Side-chain swaps in a minibinder against ribosome-binding factor A

The starting design was a helical minibinder of 75 residues, modelled with its second and third helices against ribosome-binding factor A from Alphaproteobacteria. All structures and binding outcomes described here came from computation, and none was measured.

Target sequence: MNPKGPSQRQLRVGELIKRVLGELLMRGDLHEEPILTRGNVLISEVRPSPDLRHAQVYVAAHGQVETAEAVAALNRMRHQLKGKVARSVRLKFATDLHFAADGSFDEADRIGQLLAGKS

Starting design: MIKISEELFKAIEKFLKKYGKKEGKNFSDPGRALKLYKKRGEFTKTEIQNILAAFEQYPDKYKKEIKELKKLLKQ

The binder's second helix lay against the target's strand residues His54, His98 and Ala100 and reached Arg78. Its third helix ran from the target's loop around Ala101 to a helical surface formed by Thr67, Ala68, Val71 and Ala72. Each round altered the working design, meaning the best so far, and was judged against it.

The first round swapped binder Glu23 to Phe, Leu52 to Tyr and Ala53 to Met. Glu23 had grazed target Arg78, Leu52 had rested on Ala68, and Ala53 on Ala68 and Val71. Relative to the starting design, the swaps made a far poorer predicted binder. No reliable bound arrangement emerged. Larger side chains may have crowded the target helix, although no single swap could be blamed.

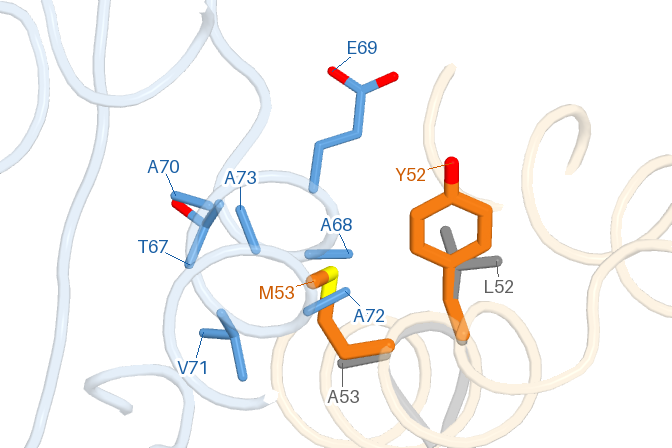
Ala53 to Met and Leu52 to Tyr, overlaid on the earlier pose near target Ala68 and Val71, with old side chains gray, new ones orange and target residues blue. Only one of the repeated predictions is pictured each time, with dashes for its possible hydrogen bonds; some don't hold up in repeat predictions, and the text doesn't count them.

The second round changed binder Asn26 to Tyr and Gln57 to Phe. Asn26 had touched target Arg78 and hydrogen-bonded to His98, while Gln57 had bonded to the backbone of Ala72. The variant was a far weaker computed hit than the working design and could not be placed with confidence. Bulky rings plausibly failed to reproduce the amides' hydrogen bonds.

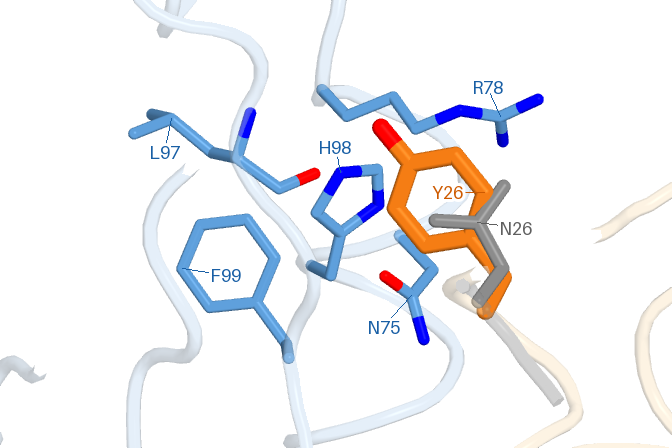
Asn26 to Tyr, overlaid on the earlier pose near target Arg78 and His98.

Next came binder Lys25 to Val and Thr46 to Lys. Lys25 had lain against target His54 and His98, and Thr46 had touched Ala101 and Gly103 while hydrogen-bonding to Asp106. The predicted effect was to weaken binding greatly. The binder's position became uncertain, perhaps because short, branched valine lacked lysine's reach toward the histidines.

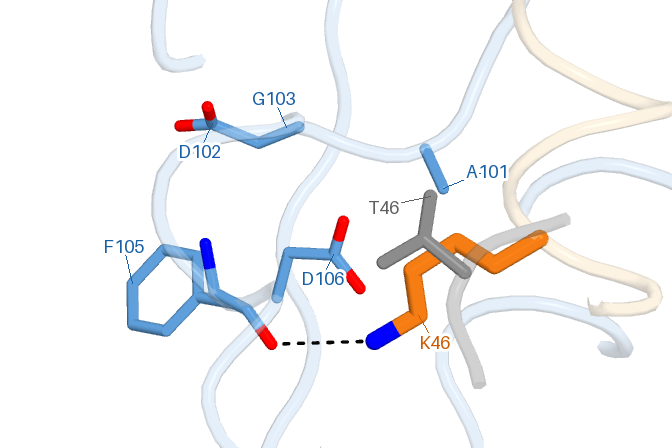
Thr46 to Lys beside target Ala101, Gly103 and Asp106.

The fourth round swapped binder Lys25 to Pro, Asn26 to Gln and Asp29 to His. Between them, the old residues had contacted target His54, Arg78, His98 and Ala100. Next to the working design, this variant was expected to bind far worse. It had no dependable pose. Proline lacks a backbone amide hydrogen and may have disturbed the second helix, but its effect was not isolated.

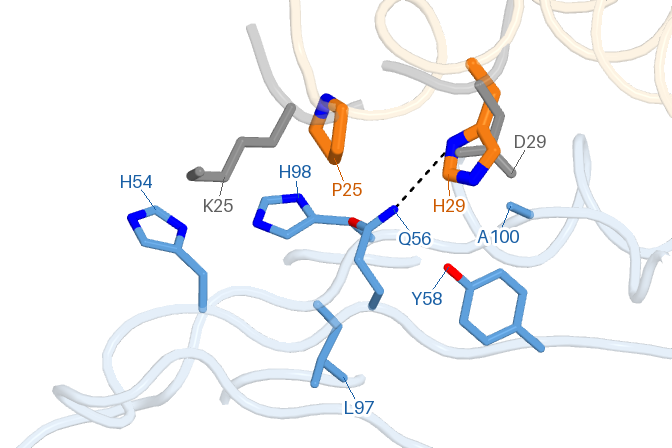
Lys25 to Pro and Asp29 to His near target His54, His98 and Ala100.

The fifth round changed binder Ser28 to Asp, Thr46 to Arg and Glu56 to Leu. Ser28 had made no lasting contact, Thr46 had met target Ala101, Gly103 and Asp106, and Glu56 had rested on Ala72. Together the swaps made a far better predicted binder, which became the working design.

Leu56 spread over target Ala68, Glu69 and Ala72 and made a backbone hydrogen bond to Arg76. Arg46 lay along Ala101, Asp102 and Gly103, and Asp28 brushed Gln56, while binder Thr44 lost its hold on Asp106. Leucine probably suited the alanine-rich surface better than a carboxylate near Glu69, and arginine may have complemented the acidic loop, but the credit belonged to the set.

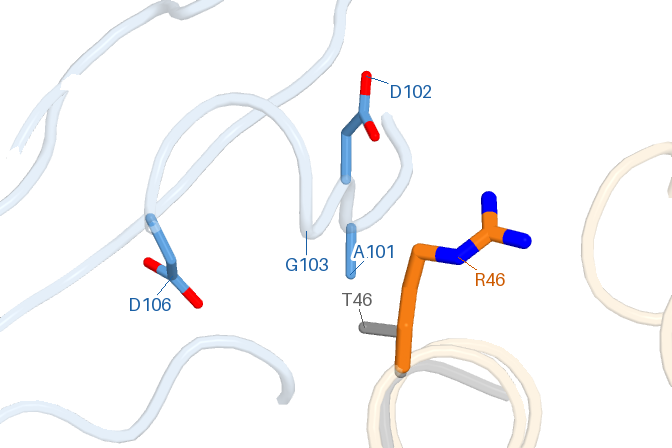
Thr46 to Arg beside target Ala101, Asp102, Gly103 and Asp106.

The sixth round tried binder Asp28 to Asn, Asn50 to Glu and Leu56 to Val. Asp28 had brushed target Gln56, Asn50 had touched Ala101 and hydrogen-bonded to its backbone, and Leu56 had covered the patch around Ala68. This was a much weaker predicted hit, with no trustworthy placement. Glutamate's side chain could not donate a hydrogen bond as asparagine's could, and valine may have been too short for the patch.

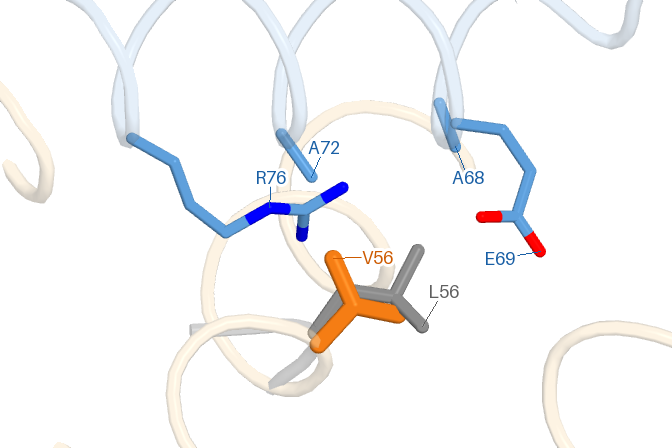
Leu56 to Val, overlaid on the earlier pose near target Ala68, Glu69, Ala72 and Arg76.

The seventh round swapped binder Lys25 to Met, Asn50 to His and Gln57 to Met. Lys25 had leaned on the target histidines, while Asn50 and Gln57 had bonded to the backbone at Ala101 and Ala72, respectively. The swaps sharply weakened modelled binding and left the complex unresolved. Losing the amides was a plausible cause, since hydrogen bonds to a backbone demand precise length and direction.

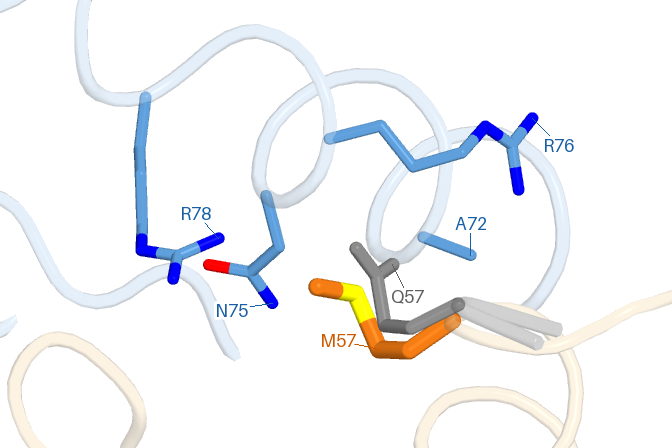
Gln57 to Met near target Ala72, Asn75, Arg76 and Arg78.

The eighth round changed binder Lys25 to Asp, Arg46 to Glu and Asn50 to Phe. Lys25 had contacted target His54 and His98, and the other two had engaged the loop around Ala101. The variant was predicted to bind far worse than the working design. No convincing pose resulted. Glu46 may have been repelled by target Asp102, and the Phe50 ring could not replace asparagine's hydrogen bond.

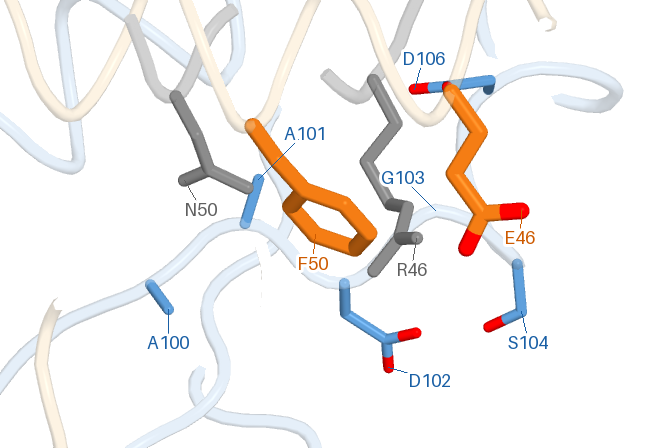
Arg46 to Glu and Asn50 to Phe beside target Ala101, Asp102 and Gly103.

The ninth round combined binder Asp28 to Gln, Asp29 to Ala and Leu73 to Phe. In the working design, Asp28 had grazed target Gln56, Asp29 had hydrogen-bonded to Gln56 and touched Ala100, and Leu73 had lacked a regular partner. The swaps made a roughly equivalent predicted binder and were not kept. Gln28, Ala29 and Phe73 only skimmed target Gln56, Ala100 and Glu66, respectively, and binder Gln49 gained contact with Ala101. Either Asp29's bond was worth little or the other changes offset its loss.

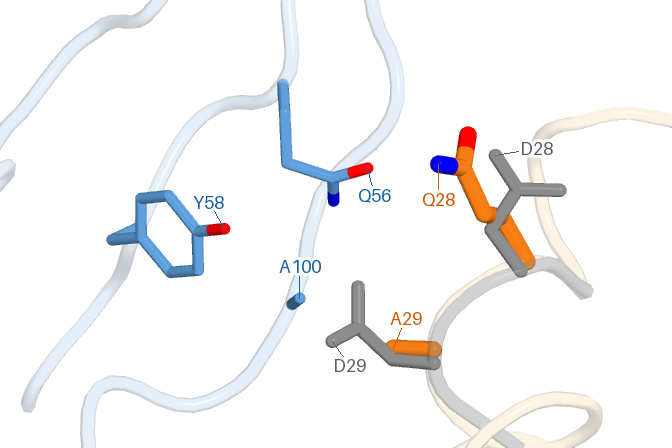
Asp29 to Ala and Asp28 to Gln near target Gln56, Tyr58 and Ala100.

The tenth round swapped binder Asp29 to Phe and Leu56 to Tyr. Asp29 had met target Gln56 and Ala100, and Leu56 had covered Ala68, Glu69 and Ala72. The result was a weaker computed hit than the working design. Phe29 lay against Gln56, Tyr58 and Ala100 without hydrogen bonding. Tyr56 bonded to Glu66 and kept most of leucine's contacts, but left Ala72. Binder Asn26 gained contact with target Asn75, while binder Lys70 lost a salt bridge to Glu69. The losses may have outweighed the added packing.

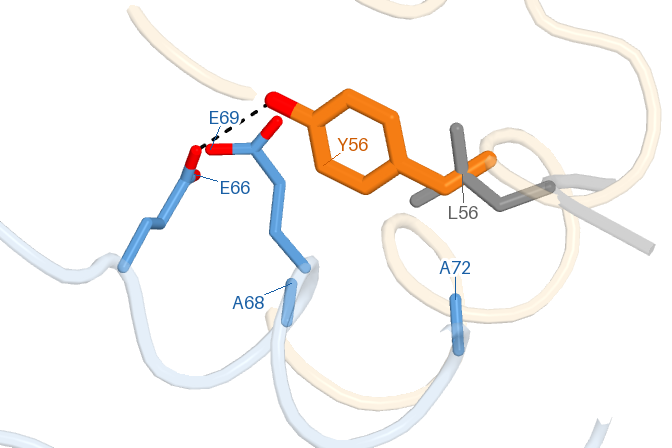
Leu56 to Tyr beside target Glu66, Ala68, Glu69 and Ala72.

The eleventh round changed binder Lys25 to His and Leu52 to Met. Lys25 had rested on target His54 and His98, and Leu52 on Ala68. The computed effect was a large weakening of binding. Met52 still touched Ala68, but His25 left the histidines and merely grazed Arg78, and binder Asp29 came away from Ala100. This suggested a loosened grip on the target's strands.

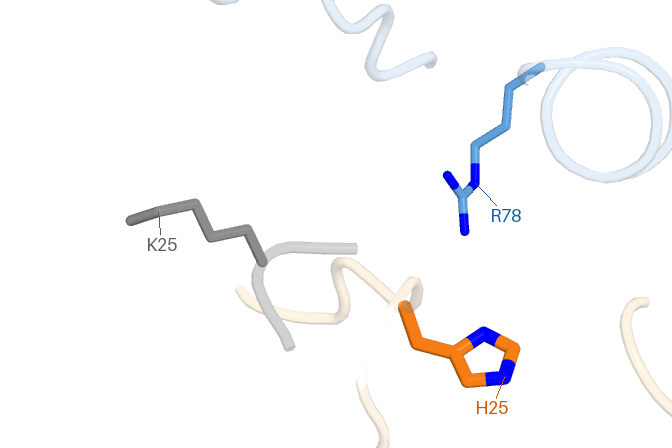
Lys25 to His near target Arg78, with the old binder overlaid on the new pose.

The twelfth round paired binder Asp29 to His with Gly31 to Ile. Asp29 had bonded to target Gln56 and touched Ala100, whereas Gly31 had made no persistent contact. The variant was predicted to bind better than the working design, and both swaps were carried forward.

His29 sat against target Gln56, Tyr58 and Ala100 and hydrogen-bonded to Gln56 and Tyr58. A ring with polar nitrogens plausibly suited this partly polar surface, which suggested that the fourth round had suffered from its other swaps. Ile31 stayed clear of the target, but replacing a flexible glycine may have steadied the helix, so neither swap could take sole credit.

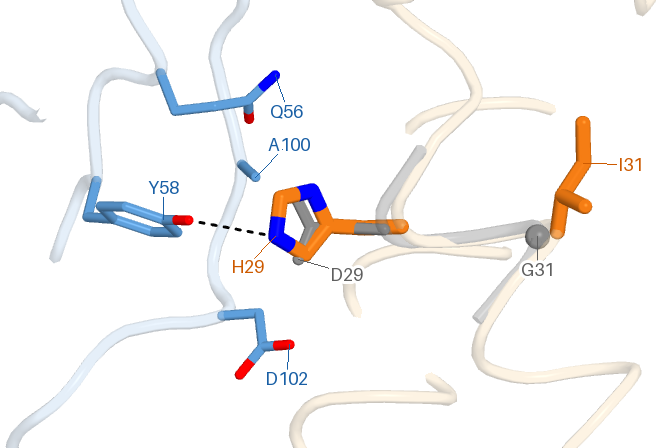
Asp29 to His and Gly31 to Ile, with target Gln56, Tyr58, Ala100 and Asp102.

The thirteenth round swapped binder Lys25 to Phe and Arg32 to Tyr. Lys25 had lain on target His54 and His98, and Arg32 had no consistent target partner. Relative to the new working design, the pair made a poorer predicted binder. Phe25 still met the histidines, Tyr32 remained off the interface, and binder Asn26 added packing against His98. The contacts did not explain the decline.

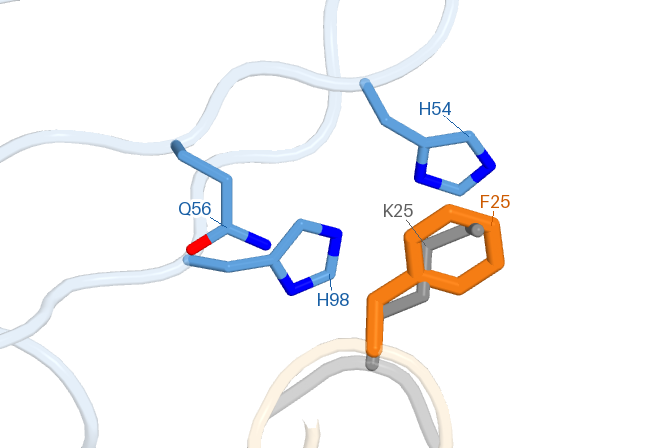
Lys25 to Phe beside target His54, Gln56 and His98.

The fourteenth round changed binder Glu23 to Met and Gln57 to Asp. Glu23 had lightly touched target Arg78, and Gln57 had bonded to the backbone of Ala72. The variant was a far weaker modelled hit, and where it sat was unclear. Aspartate, shorter and without a side-chain donor, probably could not maintain glutamine's bond.

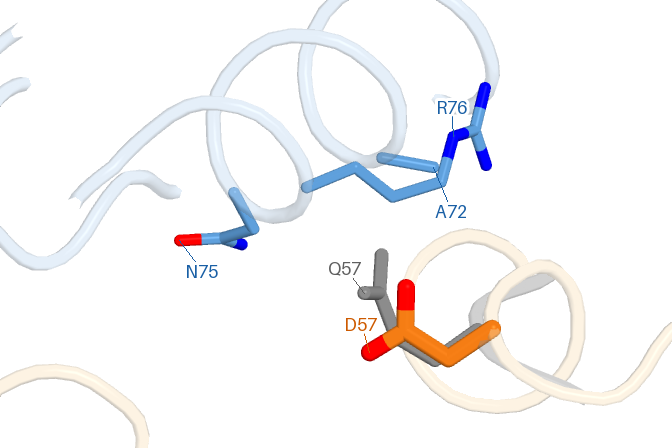
Gln57 to Asp, overlaid on the earlier pose near target Ala72, Asn75 and Arg76.

The fifteenth round tried binder Arg46 to Tyr, Asn50 to Leu and Ala53 to Trp. Arg46 by then rested only on target Ala101, Asn50 bonded to that residue's backbone, and Ala53 fitted against Ala68 and Val71. The swaps were predicted to weaken binding severely, and no credible complex was obtained. Tryptophan may have been too large for alanine's space, and leucine offered no polar group for the backbone.

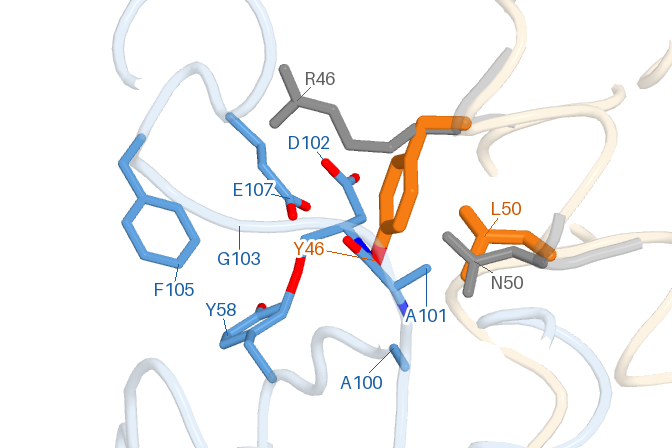
Arg46 to Tyr and Asn50 to Leu, overlaid on the earlier pose near target Ala101, Asp102 and Gly103.

The sixteenth round swapped binder Asn26 to Ser and Lys70 to Tyr. Asn26 had touched target Arg78 and bonded to His98, and Lys70 had formed the salt bridge with Glu69. Next to the working design, the variant was expected to bind worse. Ser26 kept the His98 bond but no longer reached Arg78. Tyr70 touched and hydrogen-bonded to Glu69, and binder Leu73 settled against Glu66. These contacts apparently did not make up for the lost charge pair and the smaller side chain at position 26.

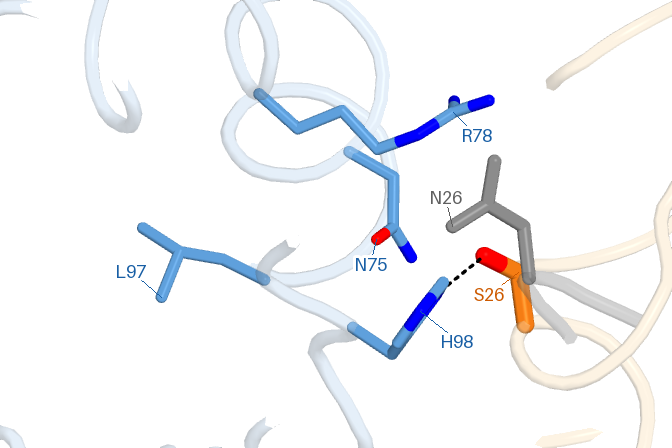
Asn26 to Ser near target Asn75, Arg78, Leu97 and His98.

The seventeenth round changed binder Asn26 to His and Leu73 to Tyr. Asn26 had spanned target Arg78 and His98, while Leu73 had just reached Glu66. The swaps made a far poorer predicted binder. Yet His26 touched and hydrogen-bonded to Arg78 and His98, and binder Lys74 gained a salt bridge with Glu66, although Tyr73 held no stable contact. These interactions gave no clear reason for so large a drop.

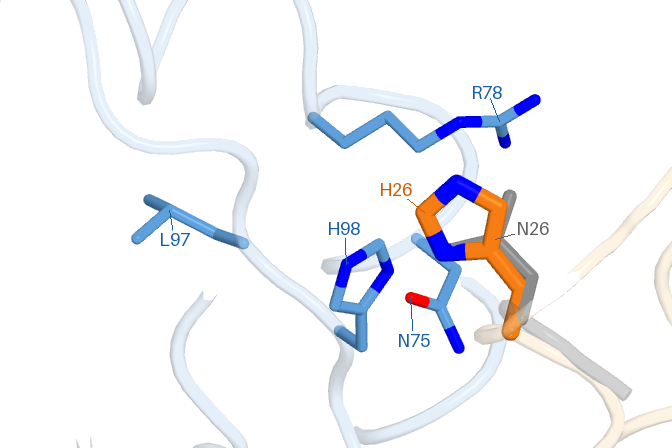
Asn26 to His beside target Arg78 and His98.

The eighteenth round combined binder Lys25 to Thr, Arg32 to Asp and Gln49 to Asn. Lys25 had contacted the target histidines, Arg32 had stayed off the interface, and Gln49 had rested on Thr67. This was a far weaker computed hit than the working design. Thr25 hydrogen-bonded to target His98, and Asp32 found no partner. Asn49 touched Thr67 and Ala68 and bonded to the latter's backbone, while binder Ala53 reached Ala72. However, binder Asn26 lost Arg78 and His98, and His29 lost its bond to Tyr58, so disruption along the second helix probably outweighed the gains.

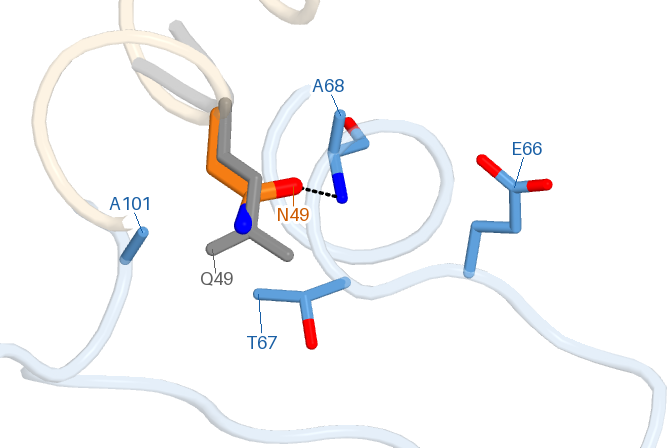
Gln49 to Asn near target Glu66, Thr67, Ala68 and Ala101.

The best design overall was therefore that of the twelfth round, carrying Ser28 to Asp, Asp29 to His, Gly31 to Ile, Thr46 to Arg and Glu56 to Leu. It ranked far above the start in predicted binding, and its interface was modelled with confidence.

Final design: MIKISEELFKAIEKFLKKYGKKEGKNFDHPIRALKLYKKRGEFTKREIQNILAAFLQYPDKYKKEIKELKKLLKQ

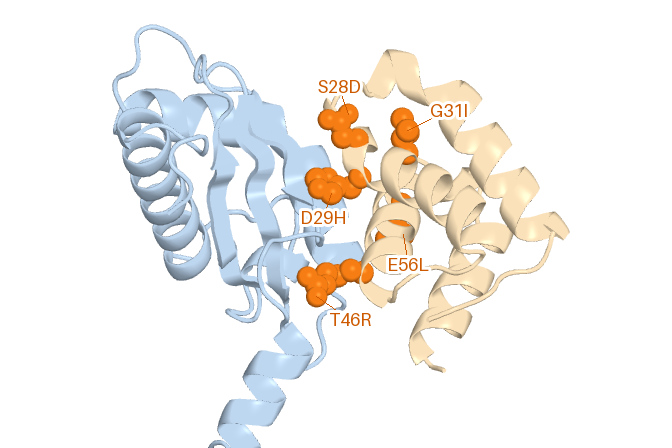
The whole final complex, with the target pale blue, the binder pale orange and the side chains that differ from the start as orange spheres.

Against the target's strands, the predictions favored lysine at binder position 25, lying on His54 and His98, asparagine at 26, spanning His98 and Arg78, and histidine at 29, bonding to Gln56 and Tyr58, accompanied by isoleucine at 31. Against the target's helix, they favored nonpolar side chains of limited size, namely binder Leu52, Ala53 and Leu56, with Lys70 pairing with target Glu69. Binder Asn50 and Gln57 supplied amides for the target backbone at Ala101 and Ala72, and Arg46 sat beside the acidic loop.

The predictions disfavored every variant that replaced binder Lys25, Asn26, Asn50 or Gln57, enlarged Ala53, or gave up the Lys70 salt bridge, and extra contacts alone did not ensure a better rank. Because swaps always came in groups, these preferences remained inferences. Overall, they pointed to a binder with well-fitted polar groups facing the target's strands and exposed backbone, and compact aliphatic packing on its alanine-rich helix.